# A nanobody against a DUF465 domain-containing protein

The target was a DUF465 domain-containing protein from Aeromonadaceae.

Target sequence: MTHTLAEEFPEHAEHITALKLNDEEFARLAREYHKVNHEIEGLEACNLPISDAEFESLKLRRLELKEQIYKGWFNGRG

Starting nanobody, numbered sequentially along the chain like the target: QVQLVESGGGLVQAGGSLRLSCTASGRTDDIRIVAWFRQAPGKERDRVSAIYLPRGITWYHDSVKGRFTISRDNAKNTVYLQMNSLKPEDTAVYYCAAYDWSYGEDFTIEAYWGQGTQVTVSS

Backbone model:
């Protein structure tokens, strides 16, 4: 699987593991990010050519979740 | 395990209509995509339509757009292919396929196939 949170934030990979265990809001967003990422990767792996707009909407949702995680925990100043 | 059963095939005159059904049983909660394929004698199996169930997103091969409609009834665990304006070229065995995948760290995709239903369109 690609686009894992550890791959998107490699300098925070150990932090991600700890945050999933110790921060309920981070854990919630991480699960939602993972679910959306699985949707995208499953659709790609099955070669289902959904419309470009629908596929871009899923990718935008994944980016929005990544940005929320970045701003909340990885924006450099905890 | 998932089992798929197609029904609704038969003989129809050109210009006619048929509705195929694909009913799923077993562990159906994780099915994400249902697709209809067809295979004419001597040809490869081609995908004609699909539906991404979580969002209701549909897809159609260009050769069937405007004539075929895929839809679902979640209460019956059934996906339909409404086939209108049938042509002799639509003659084939029609198969449904279901794809599921897990949300775990180990990403896997499973594919399940029905046994097929014959559609014959006479001129």
């Amino acid at each position: 699987m690609t686009h894992t949170l550890a791959e998107e934030f490699p300098e925070h990979a150990e932090h991600i593991t700890a945050l999933k265990l110790n921060d309920e809001e981070f854990a919630r967003l991480a699960r939602e990010y993972h679910k959306v990422n699985h949707e995208i990767e499953g659709l790609e792996a099955c070669n289902l050519p959904i419309s470009d707009a629908e596929f871009e909407s899923l990718k935008l949702r994944r980016l929005e979740l990544k940005e929320q995680i970045y701003k909340g925990w990885f924006n450099g100043r905890g | 395990q998932v089992q798929l059963v197609e029904s609704g095939g038969g003989l129809v005159q050109a210009g006619g209509s048929l509705r195929l059904s694909c009913t799923a049983s077993g562990r159906t909660d994780d099915i994400r995509i249902v697709a209809w394929f067809r295979q004419a004698p001597g040809k490869e199996r081609d995908r004609v339509s699909a539906i991404y169930l979580p969002r209701g997103i549909t897809w159609y091969h260009d050769s069937v757009k405007g004539r075929f409609t895929i839809s679902r009834d979640n209460a019956k665990n059934t996906v339909y292919l409404q086939m209108n304006s049938l042509k002799p070229e639509d003659t084939a065995v029609y198969y449904c396929a279901a794809y599921d995948w897990s949300y775990g760290e180990d990403f896997t995709i499973e594919a399940y196939w029905g046994q097929g239903t014959q559609v014959t369109v006479s001129s």

Every structure and outcome described here was computed, and none was measured in a laboratory.

## CDR3 along the target helix

The first step, Gly104Tyr, left predicted affinity about unchanged. In the parent, the best design up to that point, the backbone of Gly104 hydrogen-bonded to target His34 and His38. Such bonds need no particular side chain, which may explain the tolerance, but the variant could not be placed reliably on the target. The mutation was not kept.

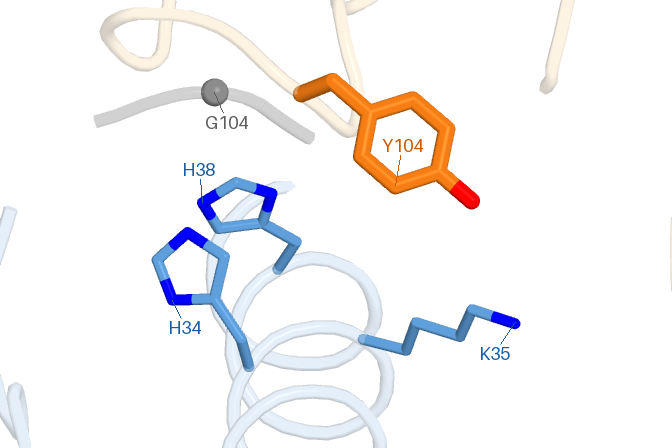
Gly104Tyr near target His34, Lys35 and His38, with the old side chain in gray, the new one in orange and target residues in blue. Only one of the repeated predictions is pictured each time, with dashes for its possible hydrogen bonds; the discussion ignores those that don't recur across predictions.

Pro54Ser + Phe107Ile also ranked level with the parent. Pro54 in CDR2 had only grazed target Glu39, while the Phe107 ring lay against target Met1, His38, Glu41 and Gly42. The variant's binding geometry was uncertain, and the two mutations could have been individually neutral or have offset each other. The parent stayed.

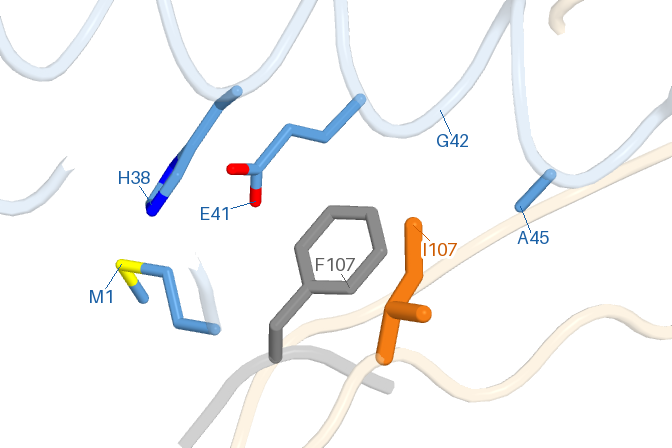
Phe107Ile with target Met1, His38, Glu41, Gly42 and Ala45.

The predicted effect of Ala50Arg + Ile57Thr + Tyr99Asn + Tyr103Phe was negative. Ala50 had sat at the edge of target Leu48, Ile57 against target Ile50 and Glu54, and Tyr99 against target Cys46. Tyr103 had packed on target Lys35 and His38, with a backbone hydrogen bond to His34. Bringing charged or polar groups to nonpolar contacts may have been costly, but no dependable pose emerged to single out a cause, and the set was dropped.

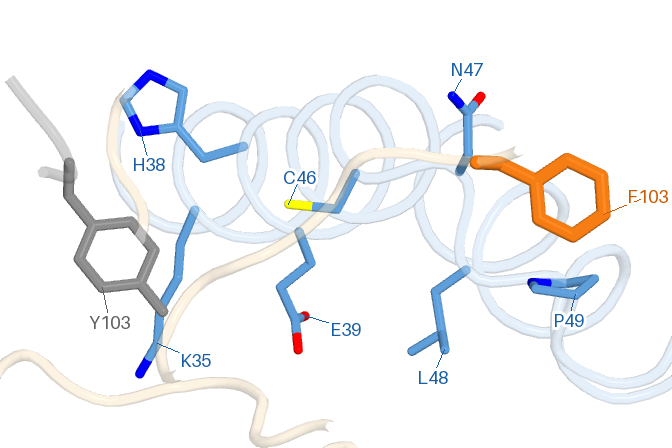
Tyr103Phe, with the variant laid onto the parent's pose, and target Lys35, His38, Glu39 and Cys46 to Pro49.

Ile109Val was predicted to be tolerated, with no gain in rank. Valine, shorter by one carbon, preserved the packing on target Cys46, and the binder's Trp101 now reached that cysteine too. A smaller branched hydrophobe seemed sufficient here, although the starting design remained the parent.

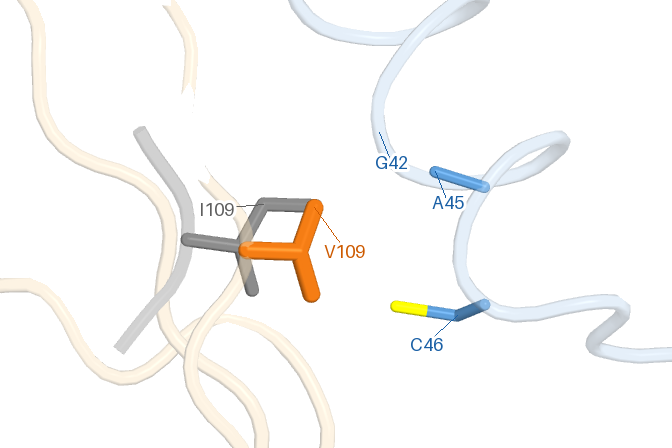
Ile109Val beside target Gly42, Ala45 and Cys46.

## CDR2 and the surface from target Glu39 to Leu58

With Ile57Phe, predicted affinity rose. Isoleucine had packed on target Ile50 and Glu54, and phenylalanine kept both contacts while extending to target Leu58. The longer, flat side chain plausibly covered more of this partly hydrophobic patch. Elsewhere, Trp101 gained target Cys46, while Ser102 lost a backbone hydrogen bond to target His38 and Tyr103 lost its packing on target Lys35. This variant became the parent.

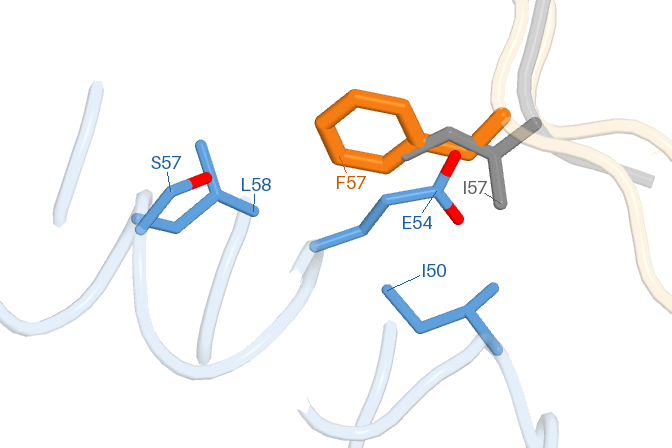
Ile57Phe against target Ile50, Glu54, Ser57 and Leu58.

Ile33Leu + Phe57Leu + Trp101Tyr + Phe107Gly ranked far lower. In the parent, Ile33 covered target Cys46 and Leu48, Phe57 lay on the patch around target Ile50, and Trp101 and Phe107 both rested on target Gly42. Glycine leaves a flat stretch of helix that broad rings can cover closely, so shrinking one ring and removing the other may have contributed. The new arrangement was unresolved, and none of the mutations was retained.

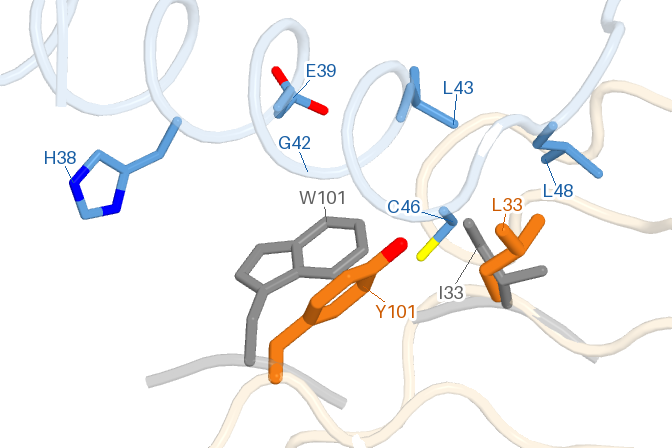
Trp101Tyr and Ile33Leu, with the variant laid onto the parent's pose, near target His38, Glu39, Gly42, Leu43, Cys46 and Leu48.

Tyr52Val + Phe107Tyr was predicted to be severely damaging. Tyr52 had hydrogen-bonded to target Glu39 and packed on both that residue and Leu43, a combination beyond the reach of a short valine with no hydroxyl. The other mutation added a hydroxyl to the ring resting on target Gly42. Losing Tyr52 was a plausible cause, though it was not tested alone and the modelled complex was unreliable. The pair was discarded.

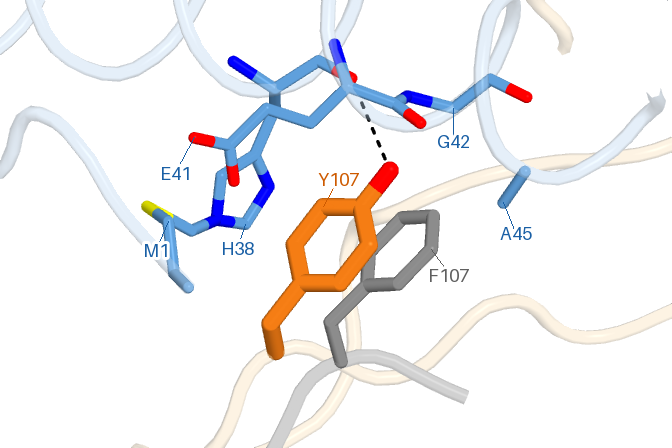
Phe107Tyr with target Met1, His38, Glu41, Gly42 and Ala45.

Pro54Ala had a positive predicted effect. Alanine, like proline, scarcely met target Glu39, so direct contact did not explain the gain. The differences lay elsewhere: Tyr103 packed on target Lys35 and Glu39, Ile33 exchanged target Leu48 for Pro49, and Trp101 left target Cys46. Releasing proline's backbone constraint may have let the loops settle differently, although serine here had brought no net gain when paired with Phe107Ile. Ala54 joined Phe57 in the parent.

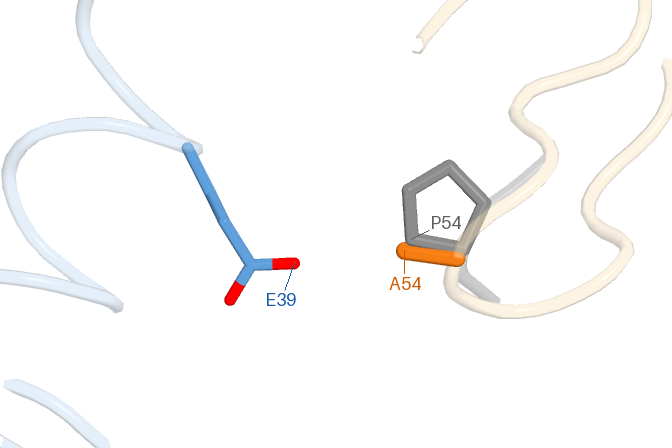
Pro54Ala next to target Glu39.

## CDR2 and CDR3 across the helix and adjoining loop

Tyr99Lys + Tyr103Lys made little difference to predicted affinity. Lys99 still packed on target Cys46, as the hydrocarbon stem of a lysine can. Lys103 only brushed target His38, giving up the tyrosine's packing on Lys35, His38 and Glu39, while Ile109 gained target Ala45. The ring at 103 thus appeared dispensable in this combination, but the pair was not carried forward.

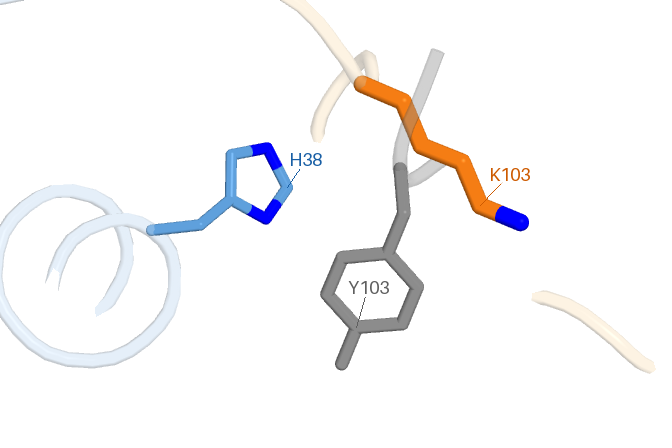
Tyr103Lys near target His38, with the parent laid onto the new pose.

Predicted affinity fell steeply with Glu105Pro. Glutamate had made only marginal contact with target His34, and proline made no steady contact at all. Elsewhere, Trp59 lost target Ile50, Tyr103 lost target Glu39, and Ile33 moved from target Pro49 back to Leu48. Because proline restricts the backbone and lacks an amide hydrogen, a distortion of CDR3 seemed a likelier cause than the missing glutamate contact. Glu105 stayed.

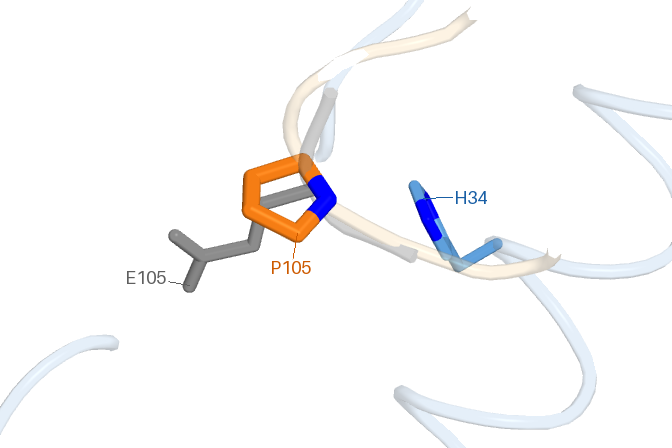
Glu105Pro near target His34.

Phe57Arg + Trp59Met + Ser102His + Gly104Tyr ranked much worse than the parent and was rejected. Phe57 had packed on target Ile50 and Glu54, and Trp59 on target Pro49 and Ile50. Ser102 had lightly touched target His38, and the Gly104 backbone had bonded to target His34 and His38. Since Gly104Tyr alone had been tolerated earlier, suspicion fell more on removing both rings from the nonpolar loop surface. Without a trustworthy pose, this remained an inference.

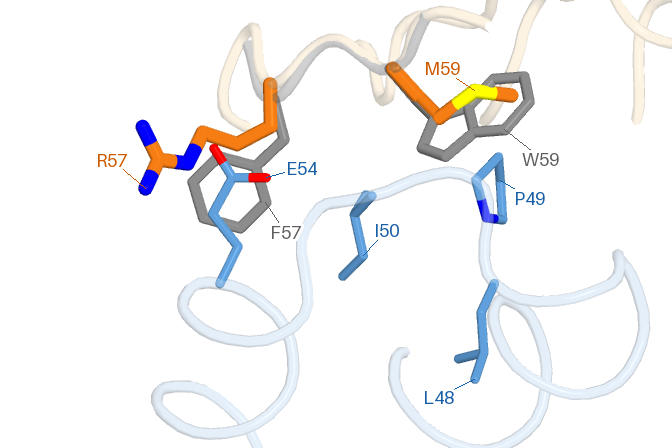
Phe57Arg and Trp59Met, with the variant laid onto the parent's pose, beside target Leu48, Pro49, Ile50 and Glu54.

The predicted effect of Arg55Ser + Gly104Pro was strongly negative. Arg55 had formed a salt bridge with target Glu39 and packed on target Leu58, and serine had neither the charge nor the length to do the same. Proline at 104 could have disturbed the backbone that bonded to target His34 and His38. Either change might have sufficed, and the variant's placement was too uncertain to distinguish them. Neither was kept.

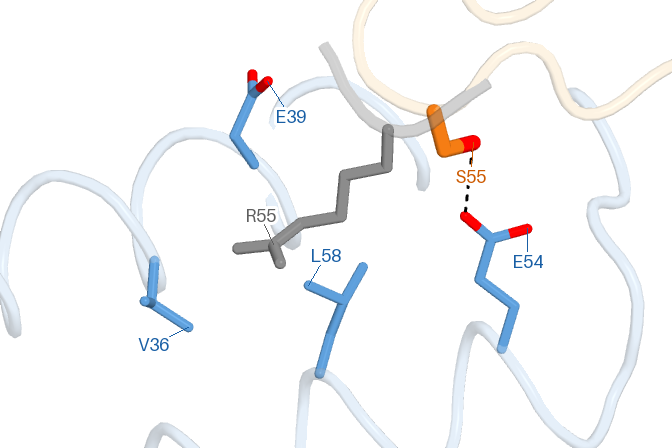
Arg55Ser with target Val36, Glu39, Glu54 and Leu58.

Tyr99Phe, which removed only a hydroxyl, lowered predicted affinity sharply. The ring still packed on target Cys46, while Trp101 gained that residue and Ile109 gained target Ala45. However, framework residue Arg47 lost its hydrogen bond to the target's Cys46 backbone, Ile33 lost target Leu43, and Tyr103 lost target Glu39. The contacts did not show why a hydroxyl should matter so much, and the earlier tolerance of Lys99 in a pair argued against a strict need for tyrosine. The parent was unchanged.

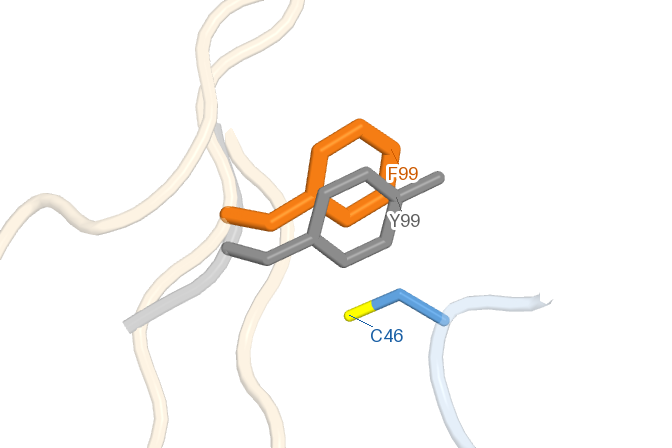
Tyr99Phe against target Cys46.

Trp59His + Ile109His ranked lower. His59 maintained the packing on target Pro49 and Ile50, but with a smaller, more polar ring. His109 touched target Ala45 where isoleucine had touched Gly42, while Tyr103 lost target Glu39 and Phe107 lost target His38. Histidine may have been a poorer match for either nonpolar site, and the pair was set aside.

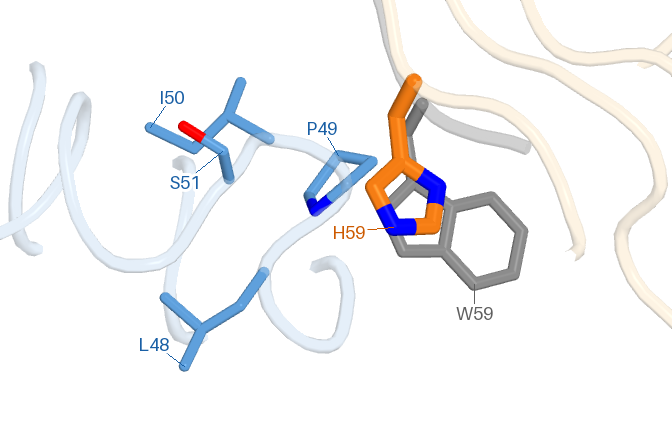
Trp59His beside target Leu48, Pro49, Ile50 and Ser51.

Phe107Ile, this time alone, was predicted to be damaging. The ring had spanned target Met1, His38, Glu41 and Gly42, whereas the short, branched isoleucine packed only on Ala45. Trp101 gained target Leu43 and Cys46, and Ile33 traded target Pro49 for Leu48, but Arg47 lost its bond to the target's Cys46 backbone and Tyr103 lost target Lys35. Phe107 was retained. The contrast with the neutral Pro54Ser + Phe107Ile suggested that the cost depended on the surrounding sequence.

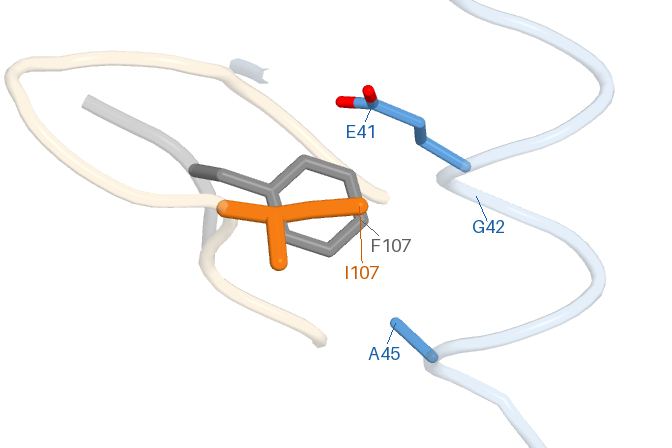
Phe107Ile near target Glu41, Gly42 and Ala45, with the parent laid onto the new pose.

## CDR1 and CDR3 around target Gly42 and Cys46

Ile33Val + Thr58Ile was predicted to be advantageous. Val33 kept target Cys46 and Pro49 but no longer reached Leu43, which Trp101 now contacted, and Ile109 gained target Ala45. Ile58, like the threonine before it, just skimmed target Glu54. Trimming residue 33 may have made room for the tryptophan, though neither mutation could be credited separately. Both entered the parent.

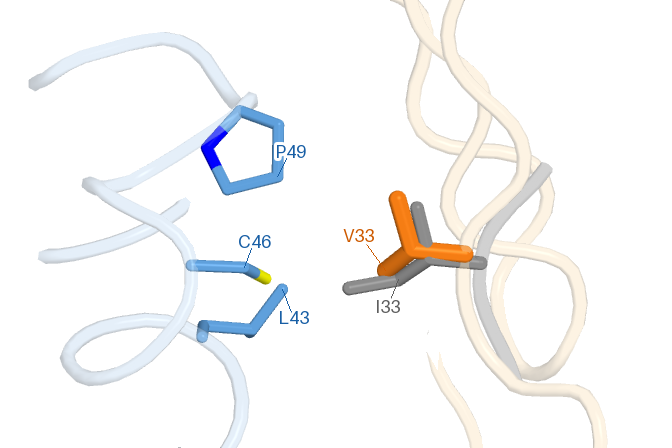
Ile33Val with target Leu43, Cys46 and Pro49.

Phe107Met ranked far below this new parent. Methionine held on to target Glu41 and Gly42 but lost His38. Although Trp101 gained target Cys46, Val33 lost both Cys46 and Pro49, and Arg47 lost its bond to the Cys46 backbone. In this setting, the flexible side chain seemed unable to hold the wider interface as the ring had, and the mutation was not adopted.

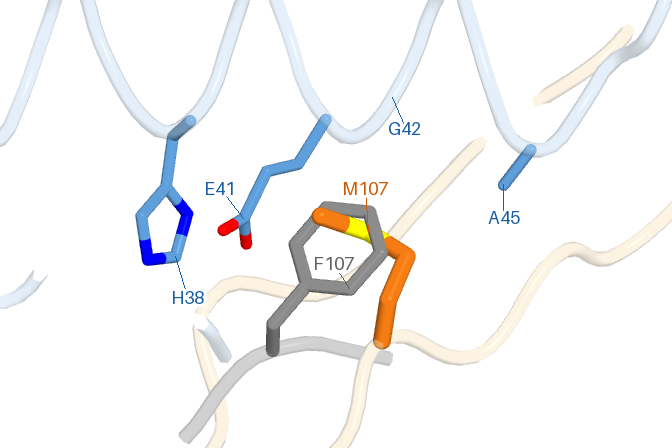
Phe107Met beside target His38, Glu41, Gly42 and Ala45.

For Asp100Ser + Gly104Arg + Phe107Met + Ile109Val, predicted affinity rose. Residue 100 had no steady target contact before or after, Arg104 preserved the backbone hydrogen bond to target His38, and Val109 stayed on target Ala45. Met107 now packed on target Met1 and His38, leaving Glu41 and Gly42, and Tyr103 gained a backbone bond to target His38. The accompanying mutations apparently let methionine sit differently. Removing an acid and adding a base might also have suited this glutamate-rich helix, although no new salt bridge appeared. All four were kept.

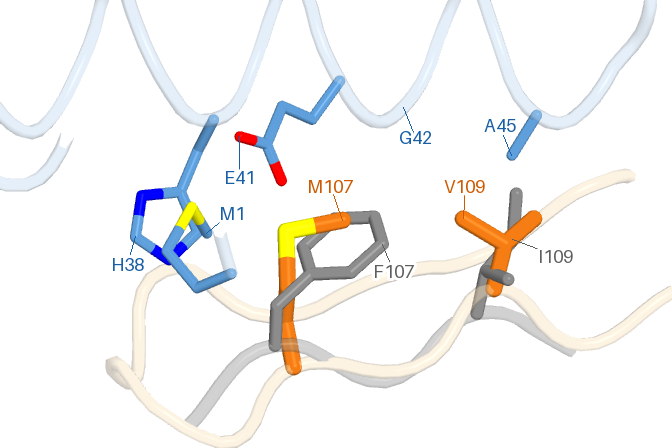
Phe107Met and Ile109Val with target Met1, His38, Glu41, Gly42 and Ala45.

## The complex and the target's preferences

That last variant was the best overall, with a confidently predicted interface and a far higher rank than the start. It carried Ile33Val + Pro54Ala + Ile57Phe + Thr58Ile + Asp100Ser + Gly104Arg + Phe107Met + Ile109Val.

Final sequence: QVQLVESGGGLVQAGGSLRLSCTASGRTDDIRVVAWFRQAPGKERDRVSAIYLARGFIWYHDSVKGRFTISRDNAKNTVYLQMNSLKPEDTAVYYCAAYSWSYREDMTVEAYWGQGTQVTVSS

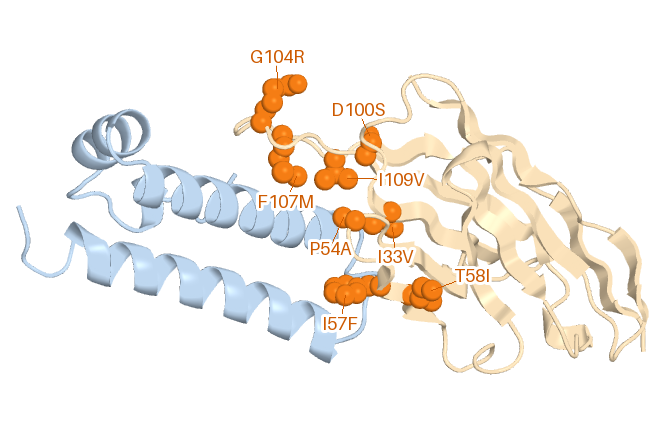
The whole final complex, with the target in pale blue, the binder in pale orange and side chains that differ from the start as orange spheres.

The predictions favored broad nonpolar cover of target Pro49, Ile50 and Leu58, supplied by the binder's Phe57 and Trp59, with alanine preferred to proline at nearby position 54. Around target Gly42 to Cys46, they favored the rings of Tyr99 and Trp101 together with compact hydrophobes at 33 and 109. Target Glu39 was served by a hydrogen bond from Tyr52 and a salt bridge from Arg55, although neither was mutated alone. Framework Arg47 bonded to the target backbone from Cys46 to Leu48, and each step that lost its bond to Cys46 ranked lower.

At target His34 and His38, the modelled hydrogen bonds came from the binder's backbone at 103 and 104, where side chains had some latitude. The predictions argued against proline at 105 and perhaps 104, phenylalanine at 99, and combinations that stripped CDR2 of its aromatic rings or Arg55. At 107 they favored phenylalanine over isoleucine or methionine as single replacements, and favored methionine only in the company of Ser100, Arg104 and Val109.